# Side-chain swaps in a minibinder for a DUF2170 protein

The target was a DUF2170 domain-containing protein from Gammaproteobacteria.

Target sequence: MSALQNLMDQVINLKDDNRNGLDFEYQLIKGDVDVAEVVIKEREELPIFLTIADEQILCICYLWGEDEIRQSTRLEMMQAMLEINIPMPLSSFAKIGDKYVVFGAMSLNSSAIDVALELSMLSENALDAIEAMSQYLL

Starting binder sequence: GPSLRERVRAAVDEFERTGQSRAQFLLRNLPLIAEAIAVIKDPEEQAEVAALFKRAGIEIRRR

Backbone model:
Amino acid sequence: MSALQNLMDQVINLKDDNRNGLDFEYQLIKGDVDVAEVVIKEREELPIFLTIADEQILCICYLWGEDEIRQSTRLEMMQAMLEINIPMPLSSFAKIGDKYVVFGAMSLNSSAIDVALELSMLSENALDAIEAMSQYLL
Amino acid sequence: GPSLRERVRAAVDEFERTGQSRAQFLLRNLPLIAEAIAVIKDPEEQAEVAALFKRAGIEIRRR
């Protein structure tokens, strides 16, 4: 059983108080780097992809692509994202290829409880981002 | 627009054409991979998509 699978099994089996009242499920995507697709009940449209990299645990929530934004205000949106990175807790905006994301990075020593908190905050930040950035979307 | 299978084929073709790393392919295409696993039910199409992803180092796991 991989370290990723062990971690995710711990996360999904946490007691209610230790998973911030959320219900997590996951599926593995196996490859050169294994990835867990984490799904939060009642938020199935915003899956979180979690992986254990060489130096960190990485969680990514994909928000929208370049083809879903109003190009006339693209620079304003990007500047807002950069400014929000400071006050936004435990997550940051970034770009992967043509996709805008919100992500979090954690120590390899993080506990299942730490990971559950990160997943909870990332999900909340993703929902907030969609609402806050709606003026920039098509 | 293009079917999910067509989108997967296009992404894998681009991976092979551009020489991007398997890690880059994975990160750029995680939503597409997850969608393909969830949506494609026809066994022949599932096998075809699995073979496509395997060219890019992705092993599809069924539930």

Every structure and outcome here reflects a computed view of the interface, and none was measured in a laboratory.

## Helix 2 and the binder's C-terminal loop

Step 1 made the swaps A34→L + E59→N, which appeared highly detrimental to predicted binding relative to the template, meaning the best design so far. In the template, binder A34 in helix 2 sat against target E37 and F49, while binder E59 in the loop lay against target K30 and shared a backbone hydrogen bond with it. The variant could not be placed reliably on the target. Leucine may have been too bulky for alanine's space, but the two swaps were not separated.

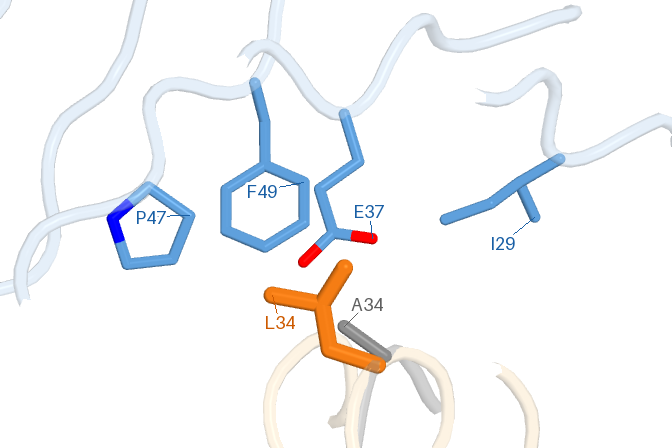
A34→L overlaid on the template's pose, with the old side chain in gray, the new one in orange, and target I29, E37, P47 and F49 in blue. Each close-up shows one of several predicted models, with close polar atoms joined by dashes; some don't hold up in repeat predictions, and the text doesn't count them.

In step 2, I37→P + I58→R was predicted to make the binder hold the target less well. Binder I37 had grazed target Q27 and I29, whereas proline made no lasting contact. In the loop, I58 had brushed target I29 and K30, and arginine instead met G31 and hydrogen-bonded to the backbone of V33. Binder R28 gained contact with target G97, but binder R22, I33 and A34 lost their packing against D32, I29 and E37, respectively. Proline lacks the backbone NH that a helix uses, so it may have disturbed helix 2.

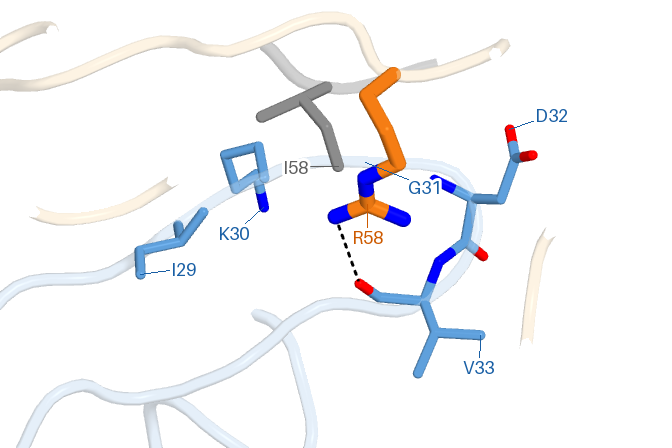
I58→R beside the target stretch from I29 to V33.

## Around target F49 and Y62

Carrying L30→V + R61→W in step 3, the binder was impaired in modelled binding relative to the template. Binder L30 had nestled among target V35, F49 and Y62, and the shorter valine kept only the aromatic partners. Binder R61 had rested against the similarly charged target K30, while tryptophan found no steady partner. Binder I37 settled onto target I29, and A34 lost target E37. Any relief from charge repulsion apparently failed to make up for the lost packing.

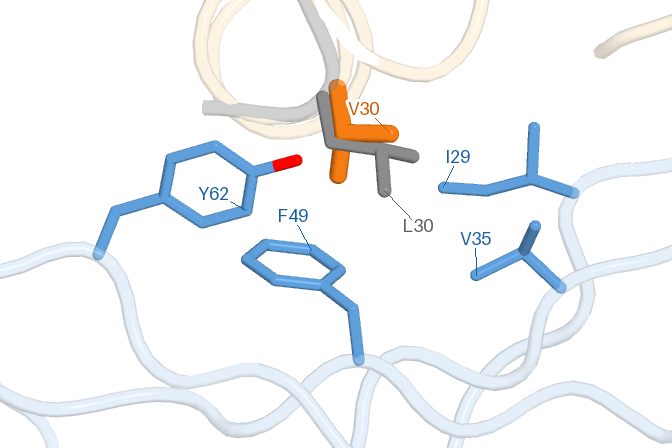
L30→V with target I29, V35, F49 and Y62.

Step 4 assessed P31→Y + R63→T, and the binder was predicted to underperform the template by a wide margin. Binder P31 had rested against target Y62, while the terminal R63 had no steady partner. No dependable binding arrangement emerged for the variant. Proline's compact ring often sits well on an aromatic face, and tyrosine may not have fitted there, although R63→T could also have contributed.

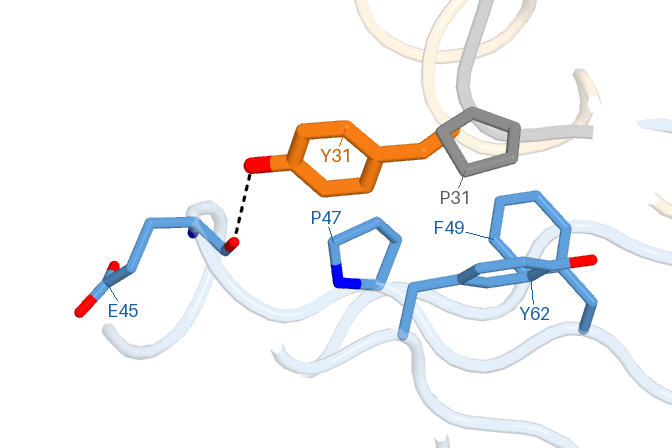
P31→Y with target E45, P47, F49 and Y62.

In step 5, L27→A appeared strongly detrimental to computed binding. Binder position 27 kept its backbone hydrogen bond to target Y62, and binder I37 even gained packing against target I29. The contacts did not explain the loss. Leucine may have supported the binder's own fold.

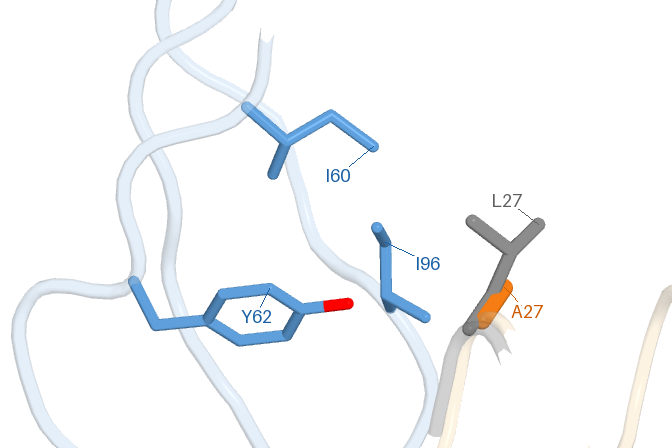
L27→A near target I60, Y62 and I96.

For step 6, the prediction was that P31→D + R61→Y made the design bind far worse. The swaps replaced the proline against target Y62 and the arginine beside target K30, and the variant's position on the target became uncertain. Aspartate is costly to strip of water, so it may have been a poor neighbor for an aromatic surface, though its effect was not isolated.

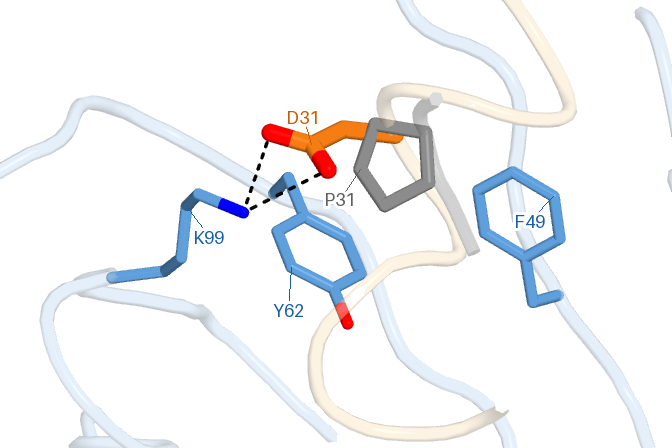
P31→D with target F49, Y62 and K99.

With L30→M + P31→Y in step 7, the binder was severely impaired in predicted binding. Both original residues had touched target Y62, and L30 had also reached V35 and F49. The variant had no trustworthy placement. Both new side chains offered plenty of nonpolar surface, which suggested that shape mattered here as well as hydrophobicity.

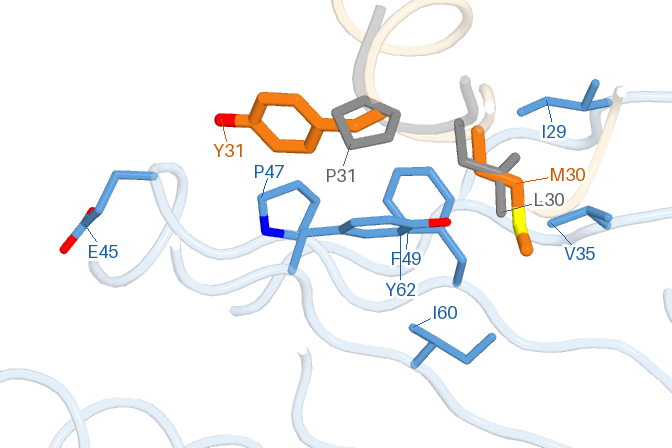
L30→M + P31→Y among target residues including V35, F49, I60 and Y62.

Step 8 assessed L30→V alone, and the modelled binder fell far short of the template. Where leucine had bridged target V35, F49 and Y62, valine left the binder without a reliable docking position. This isolated swap suggested that leucine's reach mattered, or that β-branched valine suited the helix less well. The contacts did not reveal why the same swap had cost less alongside R61→W.

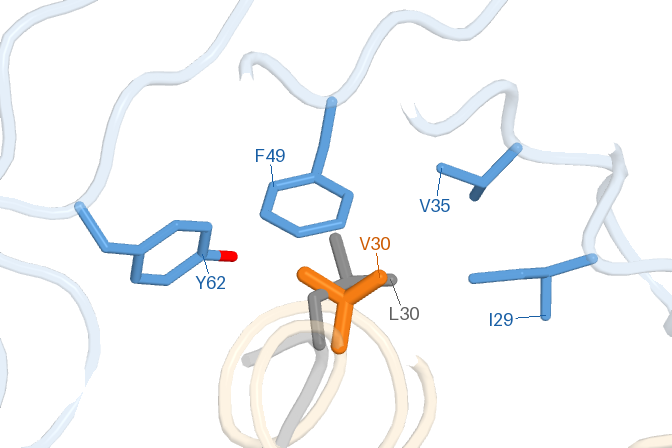
L30→V as a single swap, with target I29, V35, F49 and Y62.

## Along the target stretch from Q27 to E37

In step 9, L26→N + E59→R appeared very harmful to predicted binding. Binder L26 in helix 2 had leaned on target V33 and V35, and binder E59 had lain along target K30. The variant could not be positioned with confidence. Asparagine put a polar group at a site facing valines, and arginine brought positive charge to a site beside a lysine, so either could have been responsible.

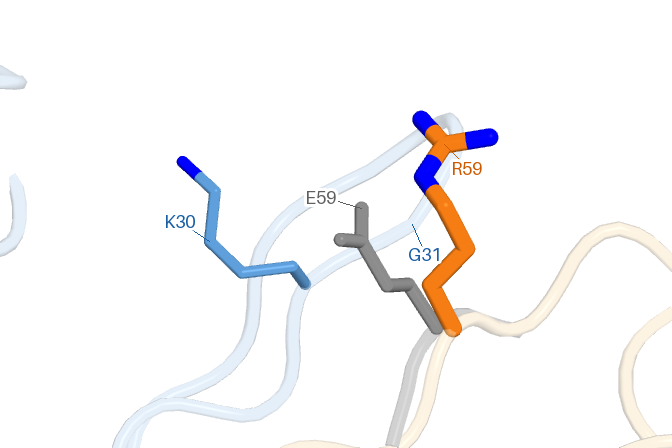
E59→R beside target K30 and G31.

Step 10's swap, A34→Y, was predicted to make the design bind much more weakly. Alanine's methyl group had fitted against target E37 and F49, whereas the tyrosine variant found no convincing placement. Together with the earlier leucine variant, this suggested that there was little room at binder position 34.

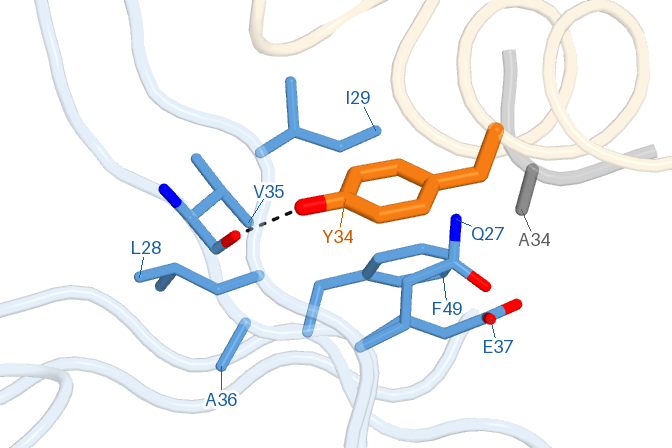
A34→Y among target residues including I29, V35, E37 and F49.

Carrying L26→I in step 11, the binder was weaker than the template in computed binding. Leucine's firm contact with target V33 and V35 gave way to glancing contact with D32, V33 and V35. Isoleucine has the same atoms but branches closer to the backbone, which probably kept it from filling the same space.

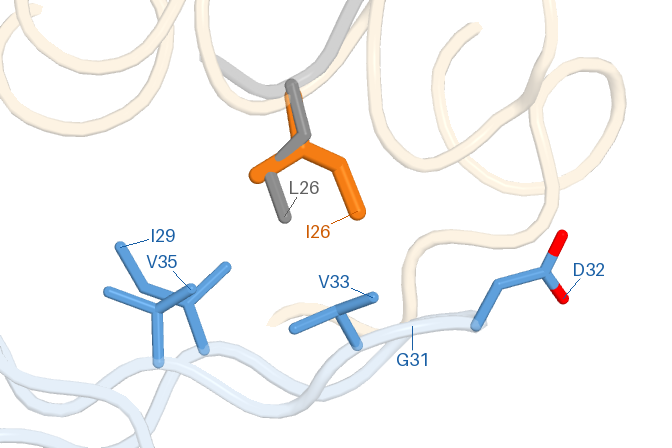
L26→I with target I29, G31, D32, V33 and V35.

Step 12 assessed I58→E, and the binder greatly underperformed the template in the prediction. Binder I58 had only skimmed target I29 and K30, yet the glutamate variant had no reliable position on the target. Such light contacts did not account for so large an effect. The isoleucine may have helped to anchor the loop against the rest of the binder.

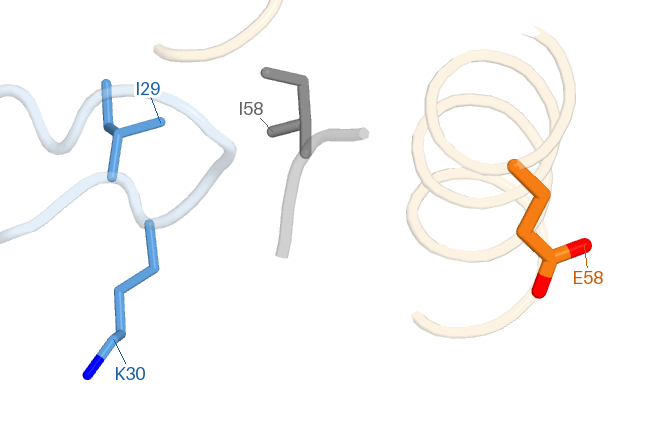
I58→E overlaid on the template's pose, near target I29 and K30.

In step 13, L26→V appeared detrimental to modelled binding. Valine lost leucine's contact with target V33 and only just reached V35. As with isoleucine, being hydrophobic was not enough, and all the variants at binder position 26 were consistent with a need for leucine's nonpolar reach and shape.

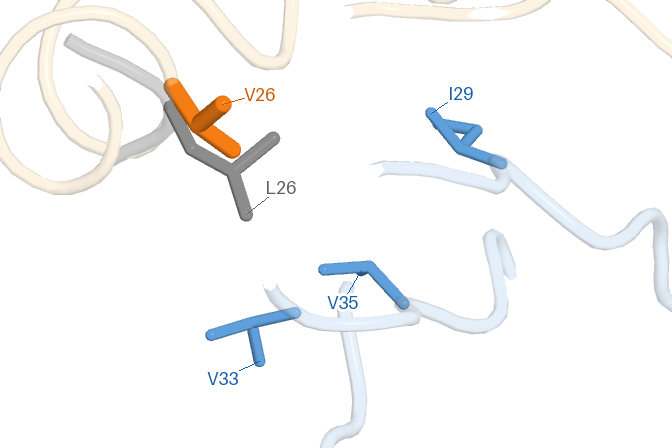
L26→V with target I29, V33 and V35.

For step 14, the prediction was that I37→Q made the design bind better. Isoleucine had made only faint contact with target Q27 and I29, whereas glutamine hydrogen-bonded to the backbone of target L28. An exposed strand backbone offers polar groups that an amide can satisfy and a hydrocarbon cannot, which plausibly explained the gain. Binder G57 also formed a backbone hydrogen bond with target D32, while binder R22 lost its packing against that residue. This variant became the template.

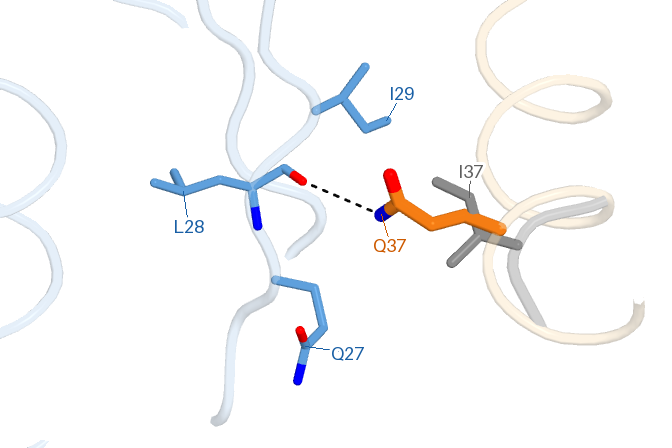
I37→Q beside target Q27, L28 and I29.

## The middle of helix 2

With P31→D + I33→Q in step 15, the binder was greatly impaired in predicted binding relative to the new template. Binder P31 had rested on target Y62 and binder I33 on target I29, and the variant could not be docked with any certainty. Both swaps put polar groups at nonpolar contacts. Every variant that replaced P31 had fared far worse, but each carried a second swap, so the case for proline remained an inference.

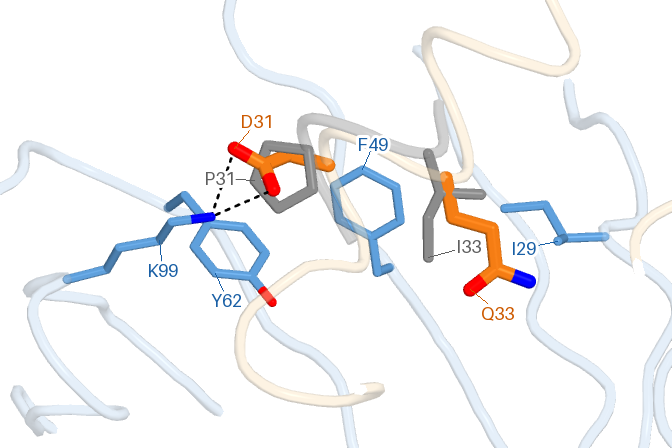
P31→D + I33→Q with target I29, F49, Y62 and K99.

Step 16 assessed R28→E + R61→T, and the binder was predicted to outperform the template. Binder R28 had only brushed target I96, G97 and K99, while glutamate settled against G97. In the loop, R61 had no steady target partner in this template, and threonine gained none. Reversing the charge near target K99 may have eased repulsion, but no salt bridge appeared there, and neither swap could be credited alone. Both joined Q37 in the template.

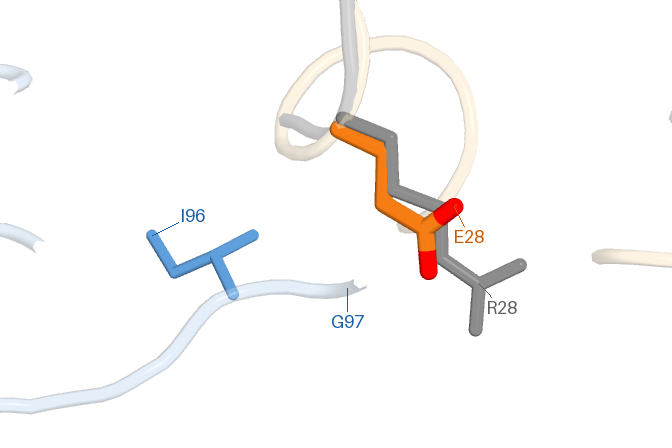
R28→E near target I96 and G97.

In step 17, I33→A + A34→S appeared beneficial to predicted binding. Alanine at binder position 33 still touched target I29, as isoleucine had. Serine at 34 kept the contact with target F49 and turned simple packing against E37 into a hydrogen bond. A small hydroxyl seemed to suit a tight site beside a carboxylate, and trimming position 33 may have helped the helix settle, though the swaps were only tested together. Both were kept.

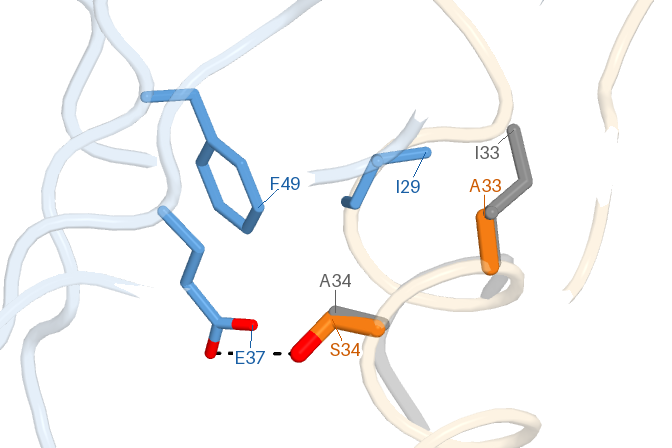
I33→A + A34→S with target I29, E37 and F49.

## The interface as a whole

The best design carried R28→E + I33→A + A34→S + I37→Q + R61→T and was predicted to bind far better than the starting binder.

Final binder sequence: GPSLRERVRAAVDEFERTGQSRAQFLLENLPLASEAQAVIKDPEEQAEVAALFKRAGIEITRR

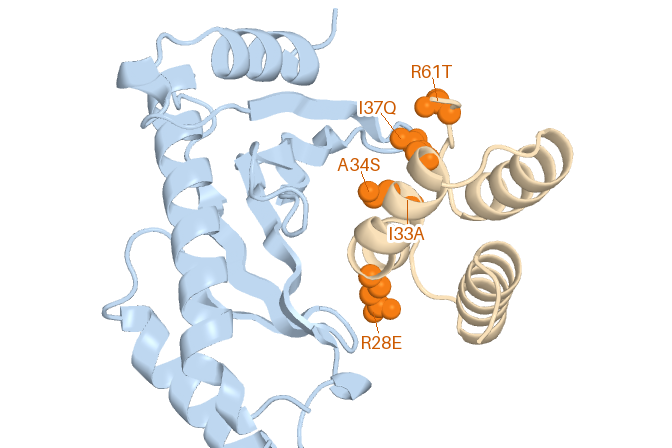
The whole final complex, with the target in pale blue, the binder in pale orange and the side chains that differ from the start as orange spheres.

The predictions favored a closely fitted nonpolar center on helix 2. Binder L26 lay against target V35, L30 spanned V35, F49 and Y62, and P31 rested on Y62. Leucine was also preferred to alanine at binder position 27, even though its hydrogen bond to target Y62 came from the backbone.

Around that center, they favored small or suitably polar side chains. Glutamine at binder position 37 reached the backbone of target L28 and was the only gain traced to a single swap. Binder A33 against target I29, S34 bonded to target E37, and E28 against target G97 each arrived as part of a pair. The binder's loop added backbone hydrogen bonds from G57 to target D32 and from E59 to target K30. Binder R22 and R63 formed salt bridges with target D32 and E37, respectively, and R63 also lay against target Q27.

The predictions disfavored β-branched replacements for the binder's leucines at 26 and 30, a bulky side chain at 34 and glutamate at 58. On the less direct evidence of paired swaps, they also argued against replacing P31 or putting proline at 37. Overall, they favored preserving the shape of the hydrophobic center and adding hydrogen bonds where the target offered a polar partner.